# A minibinder along the edge of a transglutaminase domain-containing protein

The surface covered here is an exposed strand at the end of the target's chain, together with a neighboring patch of largely hydrophobic side chains. The target is a transglutaminase domain-containing protein from an Armatimonadota bacterium, possibly just one domain of it, and the binder has 78 residues.

Target sequence: MKDSEFTPYLKPTVYLNCDSPKIKAKSAEIVGKTKSAYSAAIAIRDWVHKNMSPQTDIGIARPATDVLAAKYGVCRDYAVLYAALARAAGIPTKVVAGLVYLNGSFYYHAWAESYIGKWVPFDATLADEFVDATHIKLTEGDAGDMFEMARVFGHLKAEIIYFD

Starting binder: MVLFRFNPNLTGMIFRITREDDPDDTTIVRVHPHRNDDGTYDLSVEGTDDPDIRLFALALFAALFGGDPSTFNIRDLF

Predicted structure:
């Protein structure tokens, strides 16, 4: 691909090591013979959702290869594995972080956006709800860009109790 | 999500911020916007001296109120 606008979102990084043979092979297996970037992104999101187990005690960022081998983690790890698999499939993808509204409260959350003709959010952690209705993006990058936000916000939740 | 209207008498928003690992450890925080002549906003926080809770409240207000971080002087976020 020669489009420089998307190159930063297709290249491997330390955490999104999408050039690893194991990541490439898994990505190819998941996407199979899908006909579109959208259907490939959905297949990857669904695979990550079904094959990972949530774990609350992981306070460090791990590269996608480690996440793939372990198959457990927090929302950051789901987003990292999704993004690496999507990049390996040729889908420009970035990790994003912000807030999710669940059961009356706002929580820190990490997910991804993929370019499928436009930037569309994909959240492998939360089962197929409309991301647009529940998520507020605050920042984007790879997993390392979000370390400080996760450190500060990852232990907090908030309710709105008054506004004018 | 309920959309917020700008109001000349705006008192801001009040949040209950809770640590996820201790539901009894909760803090009531108020965020006040102050509009500058150049159309940007200064934000202030009342109710806590905890820098992490102050930062979270500021980020949440900015995300809900303006939608555009460039309209806030939110240096306290970092």
């Amino acid at each position: 691909m020669k489009d420089s606008e998307f190159t930063p979102y297709l290249k491997p990084t330390v955490y999104l090591n999408c050039d690893s043979p194991k990541i490439k092979a898994k990505s190819a297996e998941i996407v199979g013979k899908t006909k579109s970037a959208y259907s490939a992104a959905i297949a990857i999101r669904d695979w990550v959702h079904k094959n990972m187990s949530p774990q609350t005690d992981i306070g460090i960022a791990r590269p996608a290869t480690d996440v793939l081998a372990a198959k457990y983690g927090v929302c950051r790890d789901y987003a990292v594995l999704y993004a690496a698999l999507a990049r390996a499939a040729g889908i420009p993808t970035k990790v994003v972080a912000g807030l999710v509204y669940l059961n009356g409260s706002f929580y820190y959350h990490a997910w991804a956006e993929s370019y499928i003709g436009k930037w569309v959010p994909f959240d492998a952690t939360l089962a197929d709800e409309f991301v647009d209705a529940t998520h507020i993006k605050l920042t984007e990058g790879d997993a390392g860009d979000m370390f400080e936000m996760a450190r500060v916000f990852g232990h907090l939740k908030a309710e709105i109790i008054y506004f004018d | 999500m309920v959309l917020f209207r700008f109001n000349p008498n705006l008192t801001g928003m009040i949040f209950r911020i809770t640590r996820e690992d201790d539901p009894d450890d909760t803090t009531i925080v108020r965020v006040h916007p102050h509009r500058n002549d150049d159309g940007t906003y200064d934000l202030s926080v009342e109710g806590t001296d905890d820098p992490d809770i102050r930062l979270f409240a500021l980020a949440l207000f900015a995300a809900l109120f303006g939608g555009d971080p460039s309209t806030f002087n939110i240096r306290d976020l970092f």

The binder's first strand pairs with the target's K157 to D164, while its helix rests against the target's L99, F106, V152 and F153. Below, residues numbered up to 78 are the binder's, and all higher numbers are the target's. Every structure and binding effect is computed rather than measured. Each candidate is built on the best design so far and compared with it.

## Candidate 1

The swaps are M to G at position 1, which lies against Y101 and F106, and I to V at position 14, which pairs with and packs against I161 and Y162.

Computed binding goes up, and both swaps are carried forward. V14 keeps the strand contacts, as suits a β-branched residue, while G1 only grazes A133. The binder's tail now reaches the target, with F72 and I74 on L138 and I74 on M149. That packing may explain the gain, but neither swap can be credited alone.

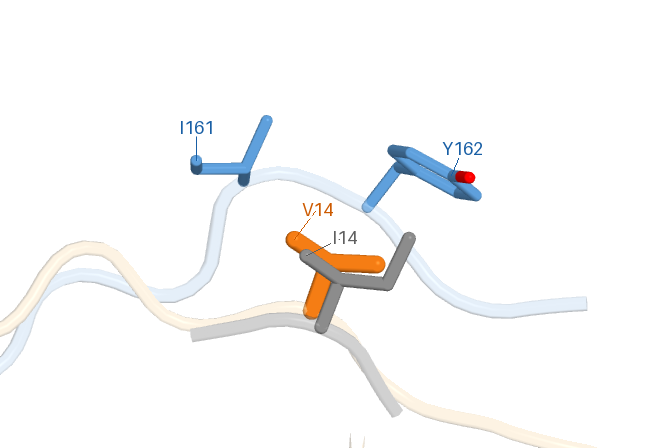
I to V at position 14 beside target I161 and Y162, with the old side chain gray, the new one orange and target residues blue. The close-ups each come from a single predicted structure, whose polar contacts are dashed; only those that persist from model to model count as bonds in the text.

## Candidate 2

This candidate changes L to E at position 3 and G to S at position 66, loop sites without lasting target contact.

The pair is predicted to be harmless but brings no gain, so it is not kept. Neither new residue engages the target, and R75 loses its packing against D145 at no apparent cost.

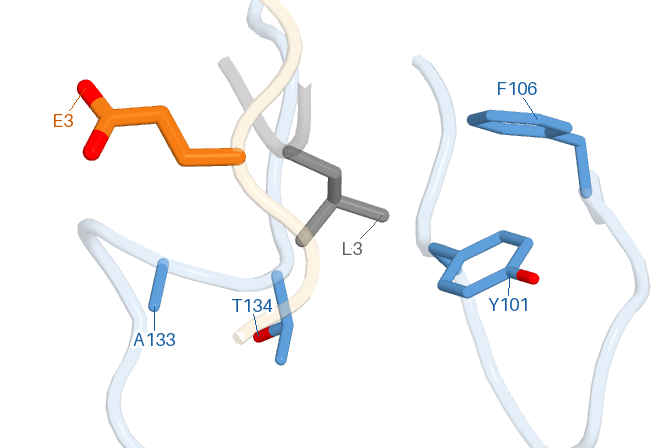
L to E at position 3, with target Y101, F106, A133 and T134.

## Candidate 3

Next come L to Y at position 3, which is off the interface, and G to R at position 12, whose backbone hydrogen-bonds to D164.

Predicted affinity holds level, and neither swap is kept. R12 retains the backbone bond, leans on Y162 and forms a salt bridge with D164. Such a bridge may add little if water competes for both charges.

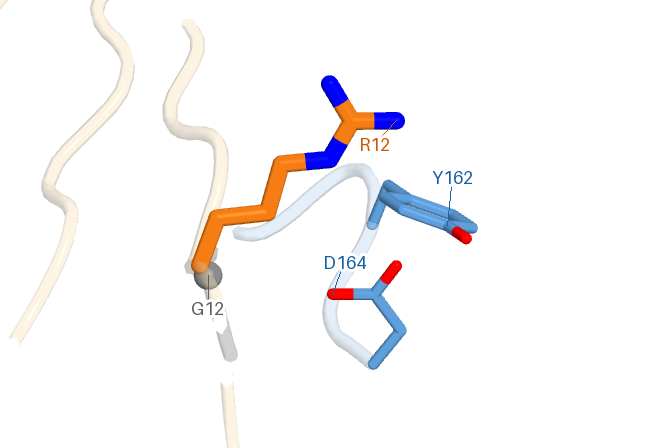
G to R at position 12, with target Y162 and D164.

## Candidate 4

The swaps are A to G at position 59, a helix residue touching F153, and R to D at position 75, which forms a salt bridge with D145.

The modelled interaction gets weaker, and both are dropped. G59 leaves F153, D75 finds no partner, and F72 and I74 lose their hold on L138 and, for I74, M149. Glycine may loosen the helix, and aspartate may be repelled by D145.

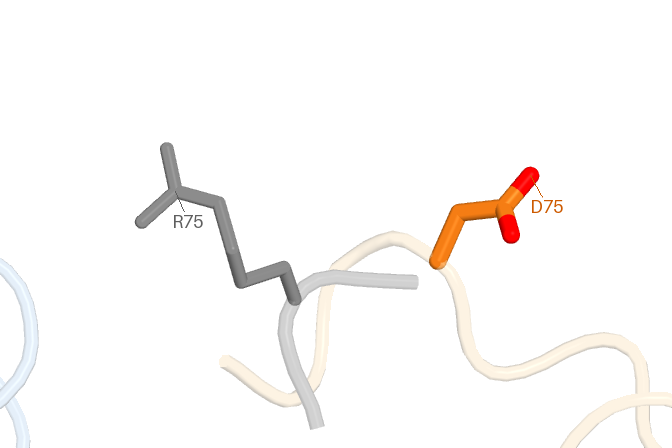
R to D at position 75, with the old binder laid onto the new pose and no target residue near enough to draw.

## Candidate 5

Here the swaps are F to K at position 56 and F to W at position 72. F56 nestles among L99, F153, L156, K157 and A158, while F72 touches L138.

The calculation strongly disfavors this candidate, and it is discarded. No reliable bound arrangement emerges. A charge in the hydrophobic pocket around position 56 is a plausible cause, though the bulkier W72 could contribute.

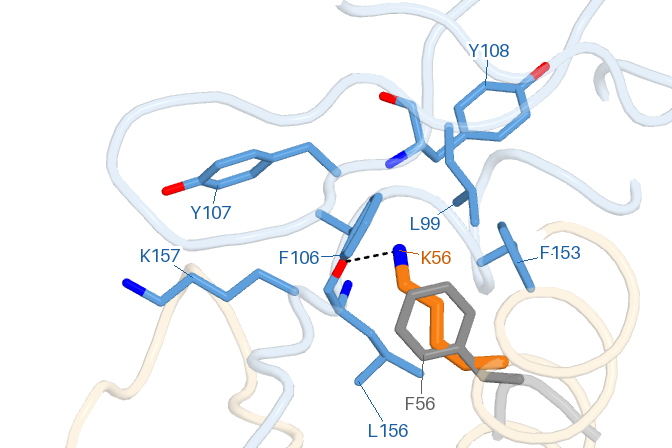
F to K at position 56, with target L99, F106, Y107, Y108, F153, L156 and K157.

## Candidate 6

This candidate pairs F to V at position 56, in that same pocket, with L to K at position 64, which rests on F106.

Computed binding goes down sharply, so neither is kept. Again the binder cannot be placed with confidence. Valine probably underfills the pocket, and lysine would set a charge against an aromatic surface. Either could be responsible.

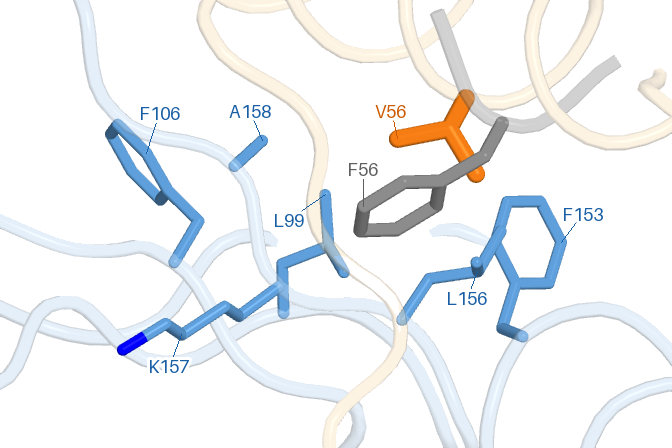
F to V at position 56, with target L99, F106, F153, L156, K157 and A158.

## Candidate 7

The helix receives A to G at position 63, which brushes I136 and L138, and L to V at position 64, which contacts F106.

The calculation has no preference, and the best design so far stands. G63 still brushes the same residues and V64 still reaches F106, suggesting that a smaller hydrophobic side chain suffices at position 64.

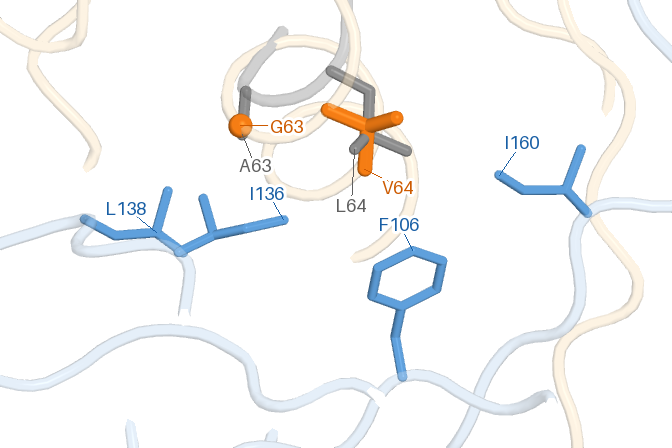
L to V at position 64 and A to G at position 63, with target F106, I136, L138 and I160.

## Candidate 8

The swaps are F to H at position 15, which packs against I160, and R to L at position 30, which lightly touches Y162.

Predicted affinity falls steeply, and both are dropped. H15 only skims E159 and I160, L30 is off the target, and I28 loses I161. Polar histidine is probably a poor partner for I160, although its effect is not separated from that of L30.

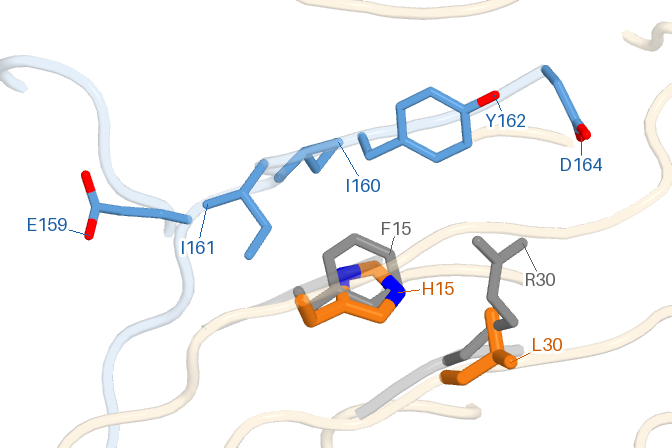
F to H at position 15 and R to L at position 30, with target E159, I160, I161, Y162 and D164.

## Candidate 9

This candidate has L to I at position 3, away from the target, and R to I at position 16. R16 makes both backbone bonds and a salt bridge with E159, and lies across I161.

The pair is predicted to be harmful and is not kept. I16 preserves the backbone pairing and the I161 contact but cannot form the salt bridge. Since position 3 has tolerated other swaps, the missing charge is the likelier cause.

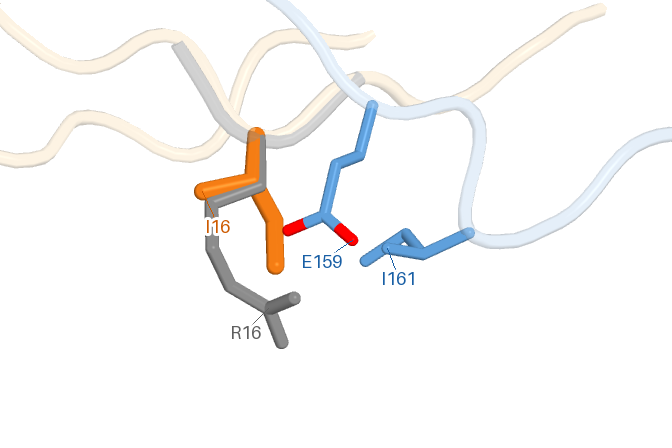
R to I at position 16, with target E159 and I161.

## Candidate 10

Now the swaps are L to M at position 3, still off the interface, and E to H at position 20. E20 touches Y107, H155 and K157, and pairs with the backbone of H155.

Computed binding is about unchanged, so neither is adopted. H20 keeps the backbone pairing, trades Y107 and K157 for L156, and hydrogen-bonds to the backbone of G154. The acidic side chain appears dispensable.

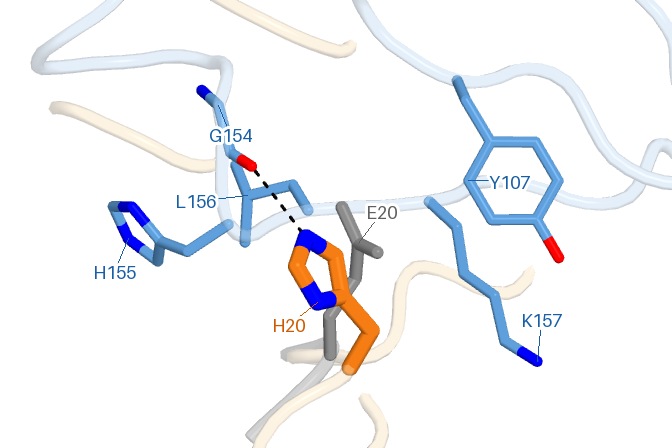
E to H at position 20, with target Y107, G154, H155, L156 and K157.

## Candidate 11

The swaps are L to K at position 10, which lies on F163 and D164, and F to Y at position 56, in the pocket by L99 and F153.

The modelled interaction gets weaker, and both are left behind. K10 keeps the same neighbors. Y56 retains most pocket contacts and hydrogen-bonds to the backbone of F106, but the tail loses some packing. The new bond may not repay the cost of burying a hydroxyl, though K10 could share the blame.

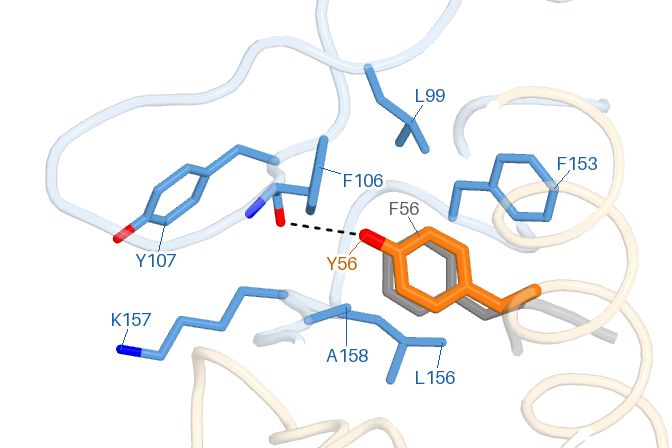
F to Y at position 56, with target L99, F106, Y107, F153, L156, K157 and A158.

## Candidate 12

This candidate tries G to R at position 1, which grazes A133, and V to T at position 14, opposite I161 and Y162.

Predicted affinity neither rises nor falls, and the swaps are not kept. R1 makes no stable contact, while T14 reproduces valine's contacts. The β-branched shape shared by isoleucine, valine and threonine may be what suits this site.

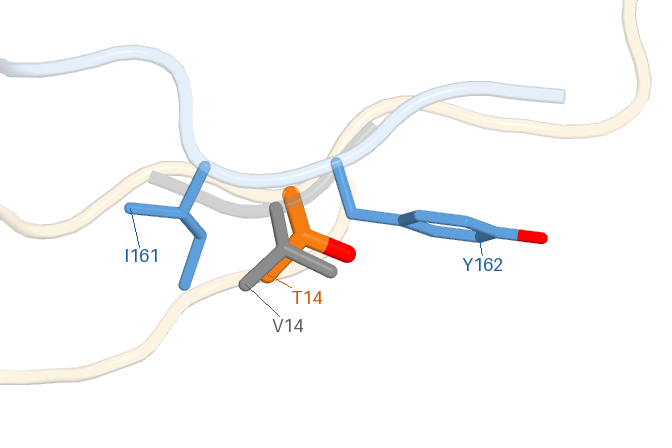
V to T at position 14, with target I161 and Y162.

## Candidate 13

The swaps are F to K at position 15, against I160, and I to V at position 74, which packs against L138, T139, M149 and F153.

This combination is predicted to be very harmful and is discarded. K15 hardly reaches E159 and I160, V74 leaves the target, and L10 and G12 lose their contacts at the end of the target's strand. As with histidine, a polar residue at 15 seems to unsettle the interface, but the lost tail packing may matter too.

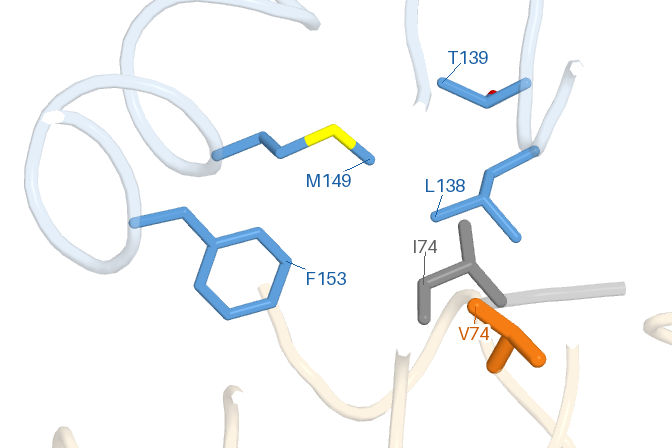
I to V at position 74, with target L138, T139, M149 and F153.

## Candidate 14

Here the swaps are F to L at position 15, against I160, and E to L at position 20, beside Y107, H155 and K157.

The calculation favors this candidate, which becomes the best design so far. L15 keeps the I160 contact, and L20 adds L156 to glutamate's contacts. In the helix, L55 gains V152 and F65 gains F163. Better hydrophobic packing is a likely reason, though neither leucine is tested alone.

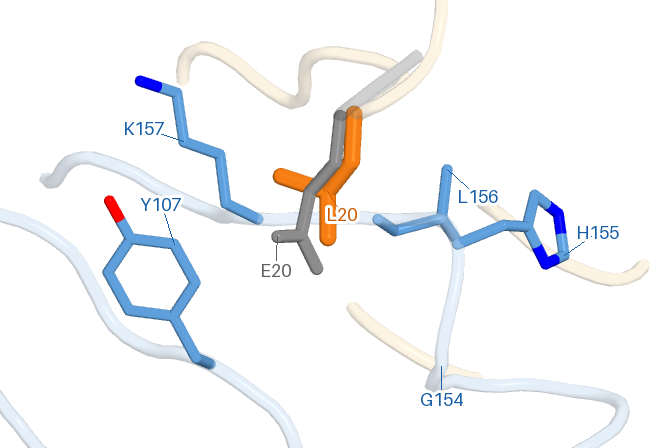
E to L at position 20, with target Y107, G154, H155, L156 and K157.

## Candidate 15

This candidate makes M to L at position 13, which rests on I160 and F163, and I to T at position 28, which touches I161.

The pair is predicted to be harmless, with no gain, and is not adopted. L13 takes over both of methionine's contacts. T28 lets go of I161, so that contact seems optional.

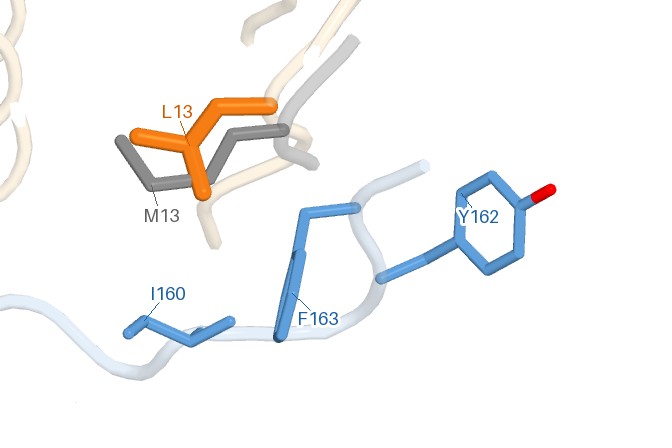
M to L at position 13, with target I160, Y162 and F163.

## Candidate 16

The swaps are L to E at position 3 and F to Y at position 4. Neither old residue has a persistent target contact in the best design so far.

Computed binding goes down drastically, and both are dropped. No dependable complex is found, and the interface contacts do not explain why. E3 was tolerated in candidate 2, which points toward Y4.

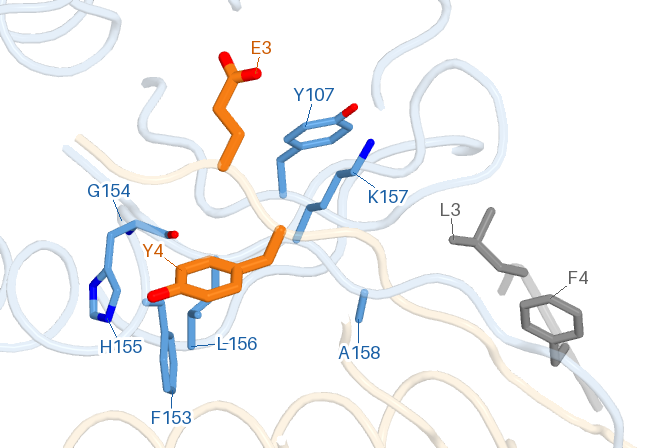
F to Y at position 4 and L to E at position 3, laid onto the earlier design's pose, with target Y107 and F153 through A158.

## Candidate 17

This candidate combines F to Y at position 4, off the interface, with G to Q at position 12, whose backbone bonds to D164.

It is strongly disfavored by the calculation and is not kept. The binder again has no trustworthy placement. Position 12 accepted arginine earlier, so Y4, shared with candidate 16, is the main suspect. Its hydroxyl might disturb the binder's own fold.

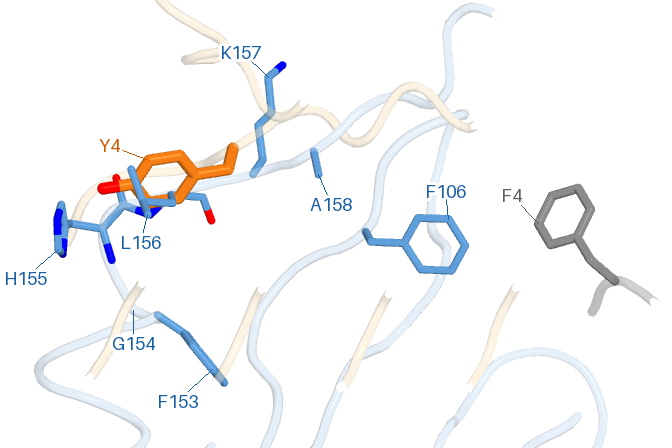
F to Y at position 4, laid onto the earlier design's pose, with target F106 and F153 through A158.

## What this target wants from a binder

The best design overall is candidate 14, which carries G1, V14, L15 and L20. It has a confidently modelled interface and higher predicted affinity than the start.

Final binder: GVLFRFNPNLTGMVLRITRLDDPDDTTIVRVHPHRNDDGTYDLSVEGTDDPDIRLFALALFAALFGGDPSTFNIRDLF

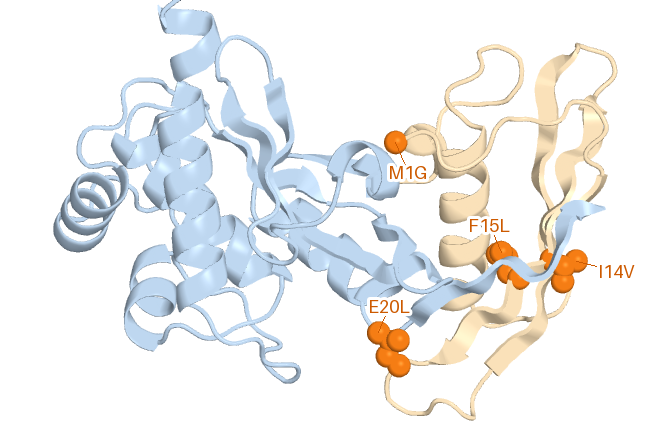
The whole final complex, with the target pale blue, the binder pale orange and side chains that differ from the start as orange spheres.

The predictions favor a binder strand, positions 11 to 20, that pairs with the target's backbone from D164 to H155. Along it, they favor hydrophobic residues at 13 and 15 against I160, and arginine at 16 facing E159. Position 14 accepts β-branched residues, and leucine suits position 20 beside Y107 and L156.

On the helix, they favor phenylalanine at 56 in the pocket lined by L99, F153, L156 and A158, with nonpolar residues at 59 against F153 and at 60 and 64 against F106. Isoleucine at 74 extends the packing to L138.

The swaps to avoid, judging from paired changes, are histidine or lysine at 15, lysine, valine or tyrosine at 56, loss of the charge at 16, and the combination of G59 with D75. The predictions also favor leaving F4 alone, even though it makes no lasting contact with the target in the final design.